User: A tryptophan sits near the N terminus of my target, a DUF6455 family protein from Roseibium, at one edge of a mostly helical site. I have a nanobody as a starting binder.

Target: MNWMNRLNHRAELMGRMLETIGVNTHDLEGHIPGEELNAAAARCEDCSHAGECRTWLEQNACGSSVPMEACPNHDLFVTWSNKPPKSTS

Starting nanobody: QVQLVESGGGLVQPGGSLRLSCAASRSILRYAVLGWYRQAPGKERESVASHLGDDRSYYADSVKGRFTISRDNAKNTVYLQMNSLKPEDTAVYYCTTNDIIHGEESWGQGTQVTVSS

The two are predicted to dock like this:
């Protein structure tokens, strides 16, 4: 069983989703509570919509203001996208 | 590009312990899927342990209760504590990261663990 490959694939989808909705991935470092990251990883690992997610990401490669509706992290990622994106000038 | 450097392998008797270390070249361990694979001679590479986030750890059934994956964010280092070692644990152990931020998978060069009487 390739459960680690599943984890790696789900992490990739999560990163692509964040990028697509405009969450600055560099701002994630140090700005996201560990418990939120753990919850997001758990939801993505358990998600039954990975194929739909991949298709949605391809269809929204130019960007989107919100995540895929079926994404189990939809509300959380909207919250992350509303955090101040940078503290630098 | 993350560089991974493994250490801590060696020869140990059955029932012994080893701790493997994997030092990363930059600070990404909090936002990466961390993993250990192993490959014994003549066998396919297999997943051993994985860690995501602050405290989510996953293990192959064959090592549950004996191996513990952990990390030290200040040192950018992943550990695999291996207790109650058995001859079946003999393999080259590889450290991996899959960086959520950059979507990049990185592998170490491997460290040999030999469990023999």
């Amino acid at each position: 069983m390739n459960w680690m490959n599943r984890l790696n694939h789900r992490a990739e989808l999560m990163g692509r989703m964040l990028e697509t909705i405009g969450v600055n991935t560099h701002d994630l470092e140090g700005h996201i509570p560990g418990e939120e990251l753990n919850a997001a990883a758990a939801r993505c690992e358990d998600c039954s919509h990975a194929g739909e997610c991949r298709t949605w990401l391809e269809q929204n490669a130019c960007g989107s203001s919100v995540p895929m509706e079926a994404c189990p992290n939809h509300d959380l990622f909207v919250t992350w996208s509303n955090k101040p994106p940078k503290s630098t000038s | 590009q993350v560089q991974l450097v493994e250490s801590g392998g060696g020869l140990v008797q059955p029932g012994g312990s080893l701790r493997l270390s994997c030092a990363a070249s930059r600070s990404i361990l909090r936002y990466a899927v961390l993993g250990w694979y192993r490959q014994a001679p003549g066998k396919e590479r297999e997943s051993v342990a994985s860690h995501l986030g602050d405290d989510r750890s996953y293990y192959a059934d064959s090592v549950k209760g004996r191996f513990t994956i952990s990390r030290d964010n200040a040192k950018n280092t992943v550990y695999l504590q291996m207790n109650s070692l058995k001859p079946e644990d003999t393999a080259v152990y590889y450290c991996t990261t899959n960086d959520i931020i950059h979507g990049e998978e990185s592998w170490g060069q491997g460290t040999q663990v030999t469990v023999s009487s």

How should I read the effects of swaps in it?

Advisor: Every structure and outcome here is computed, as none of these binders has been made or measured. Each variant is built on the best design so far and compared with it. Swaps are always in the binder, and numbering runs sequentially along each chain, not by an antibody scheme.

User: What does S27F/L52K, in CDR1 and CDR2, do?

Advisor: It is predicted to diminish binding. It adds an aromatic ring and a positive charge, but neither this variant nor the start has a reliable placement on the target, so contacts cannot explain the result.

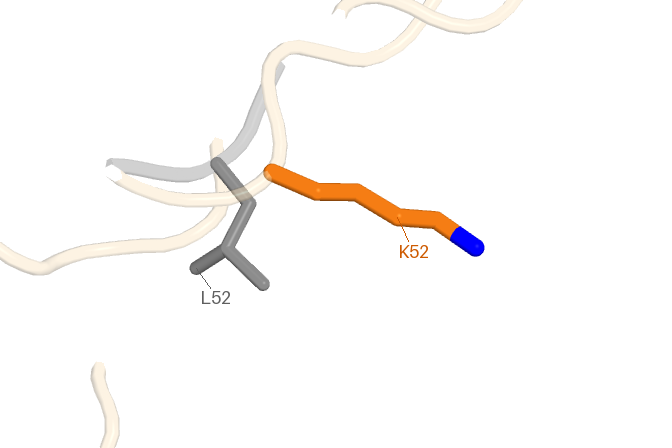
L52K, with the old side chain gray and the new one orange; target residues, blue in close-ups, are too distant to appear here. These views use one predicted model apiece and draw its polar contacts as dashes; the text counts only contacts that most of the models share.

User: And S50T/I101L, in CDR2 and CDR3?

Advisor: Predicted affinity falls. Both swaps are conservative, adding a methyl group at 50 and moving a branch at 101. How the binder docks remains uncertain, as does the cause.

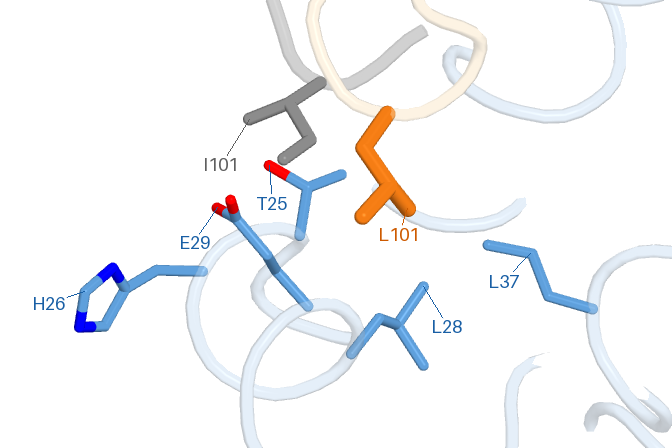
I101L beside target T25, L28, E29 and L37.

User: What about S50L/Y59F, both in CDR2?

Advisor: This variant comes out behind in the prediction. Each swap removes a hydroxyl and makes the surface more hydrophobic, but there is still no dependable interface to interpret. The start remains the best design so far.

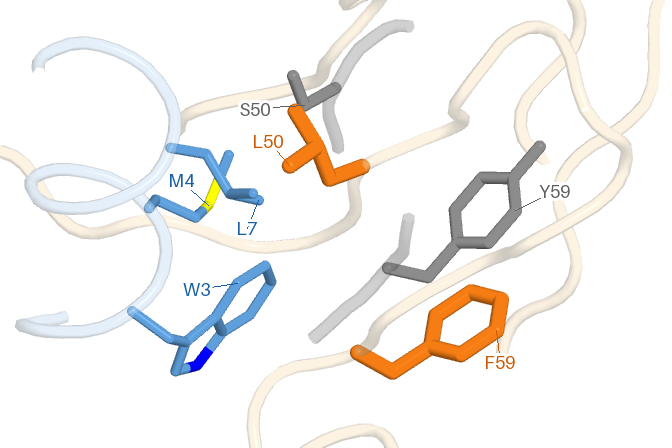
S50L/Y59F with target W3, M4 and L7.

User: How does R30N/I100F, in CDR1 and CDR3, fare?

Advisor: Predicted binding is improved, and both swaps carry forward. The binder now takes a definite position. Its F100 lies against target R10, A11, M14, A41 and C44, with a hydrogen bond between its backbone and that of target G15. Binder N30 only grazes target G34 and N38. Alanines and glycine leave room on a helix surface for a broad ring, so F100 looks the likelier contributor, although the swaps are not separated.

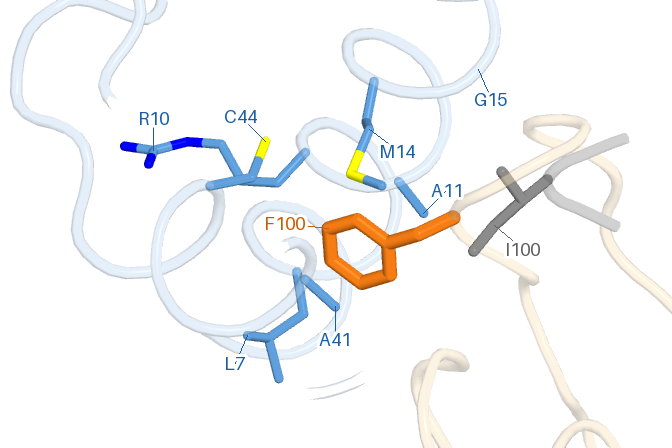
I100F among target R10, A11, M14, G15, A41 and C44.

User: What happens with S50T/N98S/D99W?

Advisor: It is predicted to destabilize the complex severely. Beforehand, binder S50 rests against target W3 and M4. In CDR3, N98 touches target N8 and A11 and hydrogen-bonds to the backbone of N8, while binder D99 just brushes target A11. Afterward the binder cannot be placed with confidence. Crowding or the missing asparagine could be responsible.

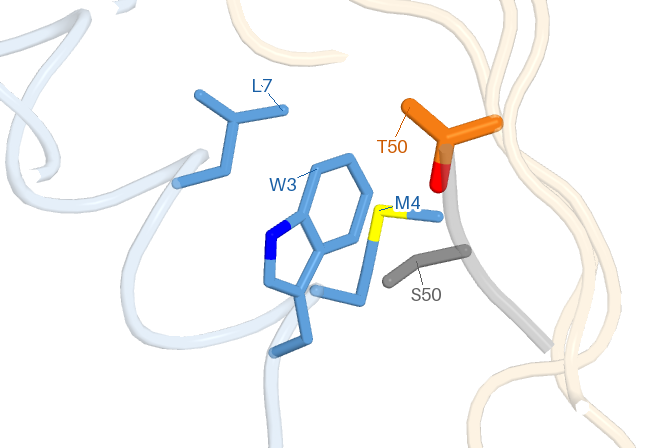
S50T next to target W3, M4 and L7.

User: What about N98F/I101F, both in CDR3?

Advisor: The pair is predicted to boost binding and joins the best design so far. F98 gives up the asparagine's hydrogen bond and lies against target N8 and E12. Where I101 touches target T25, L28 and L37, F101 keeps T25 and L28 and reaches G15, E19 and N24. The rings plausibly cover this surface better. CDR1 also shifts, with binder N30 gaining a backbone hydrogen bond to target E29 as binder R26 loses its salt bridge there.

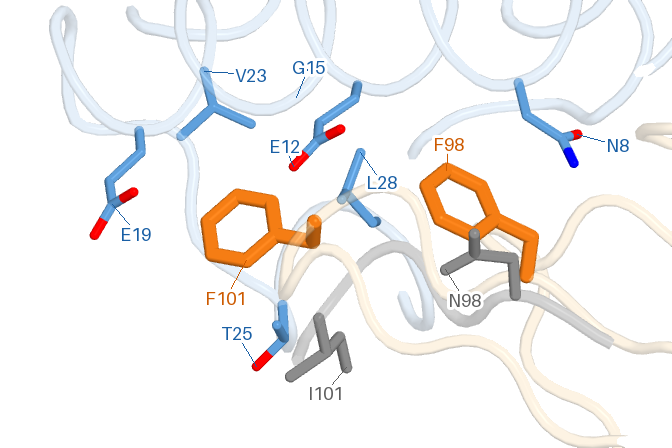
N98F/I101F with target N8, E12, G15, E19, T25 and L28.

User: And G53I/H102Y, in CDR2 and CDR3?

Advisor: Predicted affinity falls steeply. Binder G53 and H102 make only glancing contact, with target N38 and T25 respectively, yet with both enlarged there is no clear docking arrangement. The contacts do not show which swap matters.

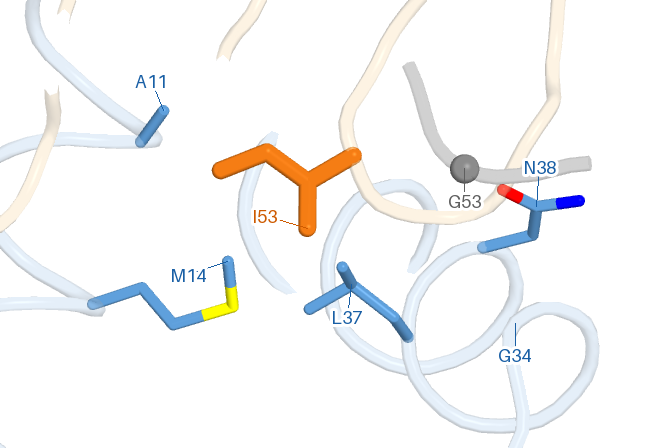
G53I, overlaid on the earlier design's pose, with target G34, L37 and N38.

User: What comes of V33N/Y58V, in CDR1 and CDR2?

Advisor: Predicted binding is greatly reduced. Binder V33 hardly reaches target N8 and A11, whereas N33 hydrogen-bonds to target N8 and E45. However, binder Y58 covers target W3 and L7, and the shorter valine keeps only W3. Losing aromatic cover on that hydrophobic patch may outweigh the new bonds.

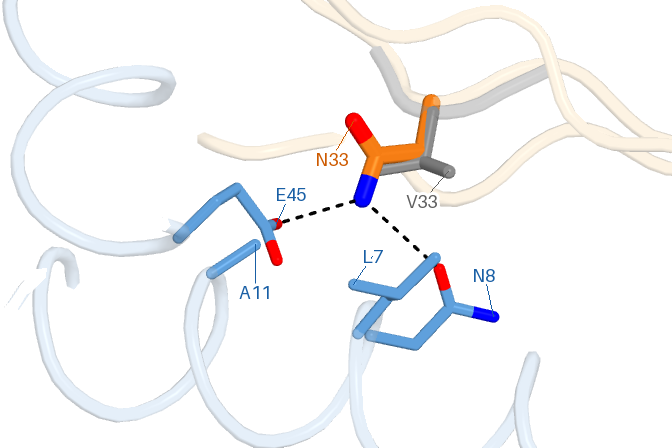
V33N with target L7, N8, A11 and E45.

User: How about V33N/G53I?

Advisor: Predicted binding is essentially unchanged, so the pair is not kept. Binder N33 hydrogen-bonds to target N8 and the backbone of L7, and I53 reaches target L37 and A41. Perhaps offsetting this, binder N30 loses its hold on target E29. Since these swaps are tolerated together, suspicion shifts toward their earlier partners, Y58V and H102Y, though neither is isolated.

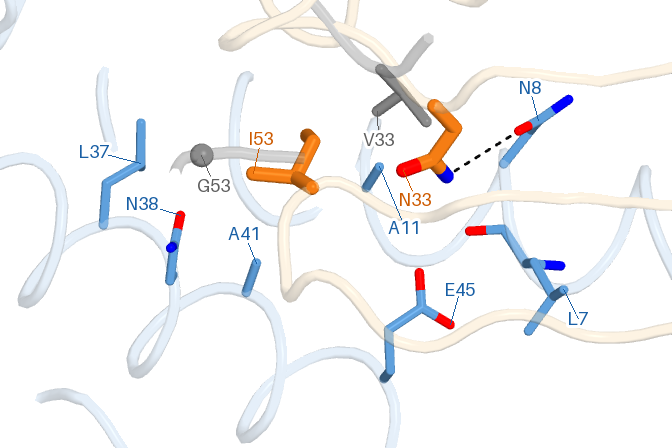
V33N/G53I with target L7, N8, L37 and A41.

User: What does Y58Q/F100R/F101V do?

Advisor: It comes out far behind in the prediction. Three binder rings disappear at once: Y58 from target W3 and L7, F100 from around target A11 and M14, and F101 from around target T25 and L28. No convincing complex remains. Polar, charged or smaller replacements probably cannot supply the same packing, but their individual costs are unknown.

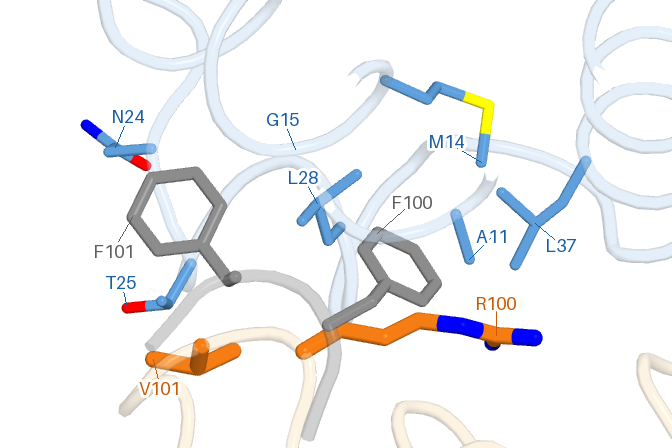
F100R/F101V, overlaid on the earlier design's pose, with target A11, M14, G15, T25 and L28.

User: And N30R/D54I/E105R, one in each CDR?

Advisor: This set is predicted to diminish binding sharply. Binder R30 lacks the asparagine's contacts with target E29 and merely skims target N38. Binder D54 touches target G34, but I54 finds no lasting partner. Binder R105 turns a faint contact with target N8 into a hydrogen bond, apparently too little to compensate.

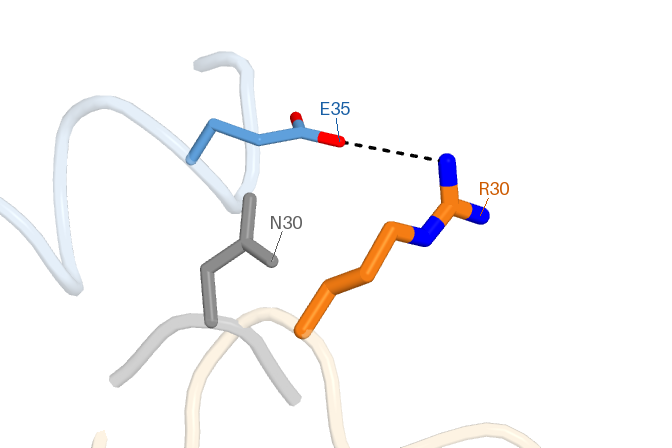
N30R with target E35.

User: What about Y58W/Y59V?

Advisor: Predicted affinity falls a long way, and the binder's placement becomes uncertain. Before the swaps, Y58 sits on target W3 and L7, while binder Y59 scarcely meets W3. Tryptophan may be too bulky at 58, or Y59 may support the nanobody's own structure.

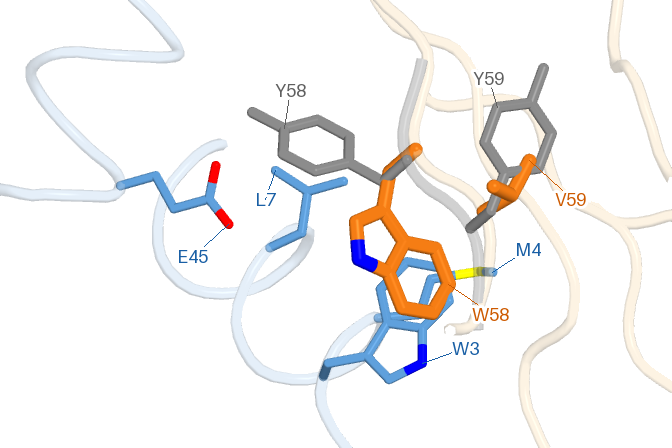
Y58W/Y59V, overlaid on the earlier design's pose, with target W3, M4, L7 and E45.

User: How does Y31H/H102N compare?

Advisor: Predicted binding is much reduced. In CDR1, Y31 spans target T25, L28 and E29, but H31 keeps only T25, and neighboring binder N30 lets go of target E29. Binder position 102 loses its already marginal contact. The smaller, more polar ring at 31 may cover this patch poorly.

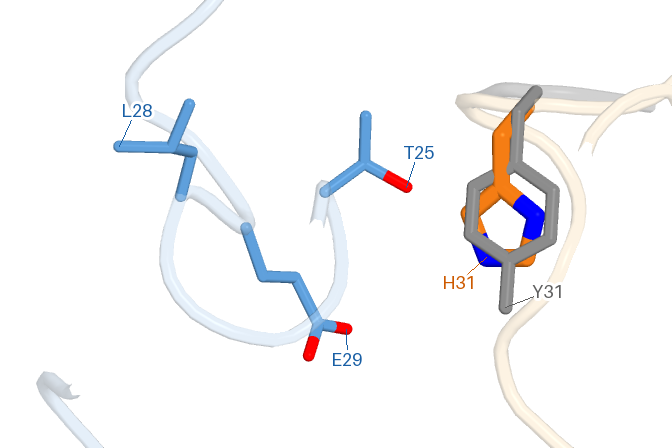
Y31H beside target T25, L28 and E29.

User: What is the effect of S50E/D54L?

Advisor: It is predicted to destabilize the complex strongly. Binder S50 fits against target W3 and M4, and D54 against target G34, but the variant has no trustworthy docked position. One plausible cost is pushing a longer, charged glutamate against hydrophobic side chains.

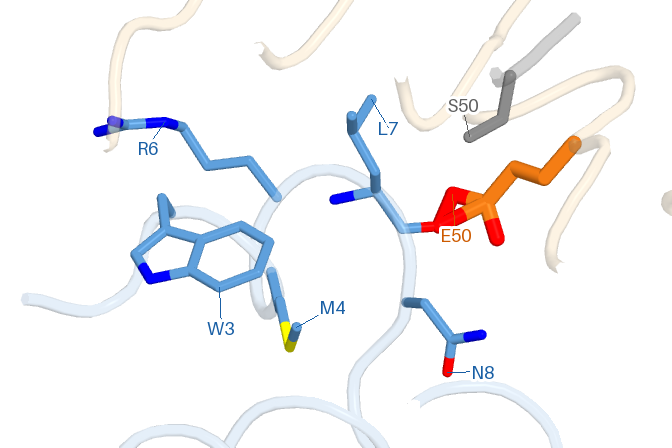
S50E with target W3, M4, R6, L7 and N8.

User: And V33N/G53I/D54S?

Advisor: Predicted affinity rises substantially, making this the best design so far. Binder N33 again bonds to target L7 and N8, and I53 lies on target L37 and A41. Where D54 touches target G34, S54 settles against target A41 and A42 and hydrogen-bonds to E45.

Because V33N/G53I alone is about neutral, the gain traces to D54S in this background. A small, uncharged hydroxyl probably lets CDR2 approach acidic target E45 and D46, which would repel aspartate. Removing the charge may not suffice, since the variants with isoleucine or leucine here fare badly, albeit alongside other swaps.

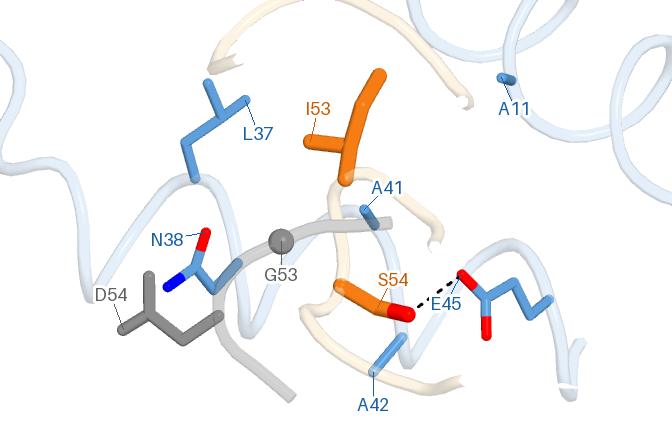
G53I/D54S with target L37, N38, A41, A42 and E45.

User: What does R56G/G103A, in CDR2 and CDR3, do?

Advisor: It is predicted to diminish binding greatly. Binder R56 leans on target A42 and forms salt bridges with E45 and D46, all of which glycine forfeits. Nearby binder I53 and S54 lose packing too. Binder A103 gains contact with target G15, where G103 only grazes target E12, but losing the arginine probably dominates.

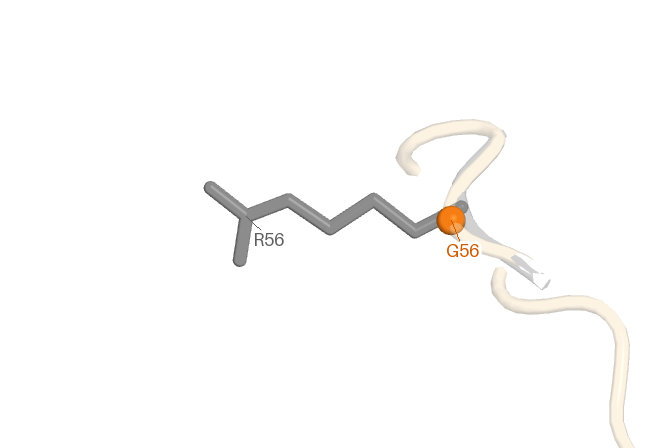
R56G, with no target residue near enough to be drawn.

User: How about Y31R/S50F?

Advisor: The variant comes out well behind in the prediction. Binder R31 trades the tyrosine's packing on target L28, E29 and L37 for a salt bridge to E29. F50 extends the serine's contacts from target W3 and M4 to L7 and N8, while binder N33 loses its bond to the target L7 backbone. The new contacts may not repay the lost hydrophobic cover and hydrogen bond.

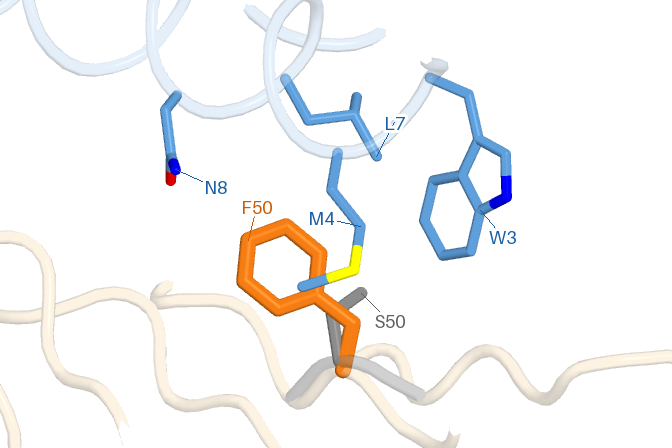
S50F against target W3, M4, L7 and N8.

User: And Y31F/F101Y?

Advisor: Predicted binding stays about level, and the swaps are not adopted. Binder F31 retains target L28, E29 and L37, suggesting that the ring matters more than the hydroxyl. Y101 keeps the phenylalanine's contacts, adds target L18 and hydrogen-bonds to the target V23 backbone, while binder N33 loses its bond to target L7.

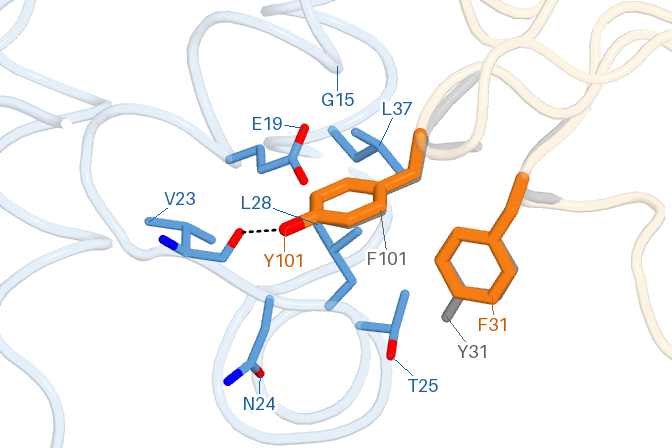
Y31F/F101Y with target E19, V23, T25, L28 and L37.

User: Which design is best overall?

Advisor: The one carrying R30N/V33N/G53I/D54S/N98F/I100F/I101F, which comes out far ahead of the start in the prediction and has a confidently modelled interface.

Its sequence is: QVQLVESGGGLVQPGGSLRLSCAASRSILNYANLGWYRQAPGKERESVASHLISDRSYYADSVKGRFTISRDNAKNTVYLQMNSLKPEDTAVYYCTTFDFFHGEESWGQGTQVTVSS

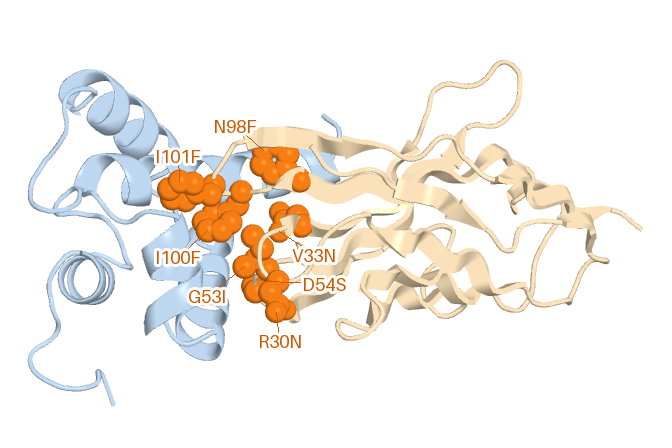
The whole complex, with the target pale blue, the binder pale orange and side chains that differ from the start as orange spheres.

User: What does this target want from a binder?

Advisor: The predictions favor aromatic rings spread across its helices. In CDR3, that means F98 on target N8 and E12, F100 on target A11, M14, G15, L18 and L28, and F101 on target E19, V23 to T25, and L28. Binder Y31 covers target L28, E29 and L37. Phenylalanine and tyrosine both appear acceptable at binder positions 31 and 101.

Near target E45 and D46, they favor a small, neutral hydrogen-bond donor at binder 54 and a positive arginine at 56, with hydrophobic I53 on target L37 and A41. Around target W3, M4 and L7, they favor keeping binder Y58 and a small S50, supported by L52 and framework Y37 and S47, with binder N33 bonding to target L7 and N8.

They disfavor aspartate at binder 54, and variants that enlarge 50, remove R56, replace Y58, or put small or charged side chains at 31, 100 or 101. Apart from the one at 54, these warnings rest on combined swaps, so they are firmer for the combinations than for any single position.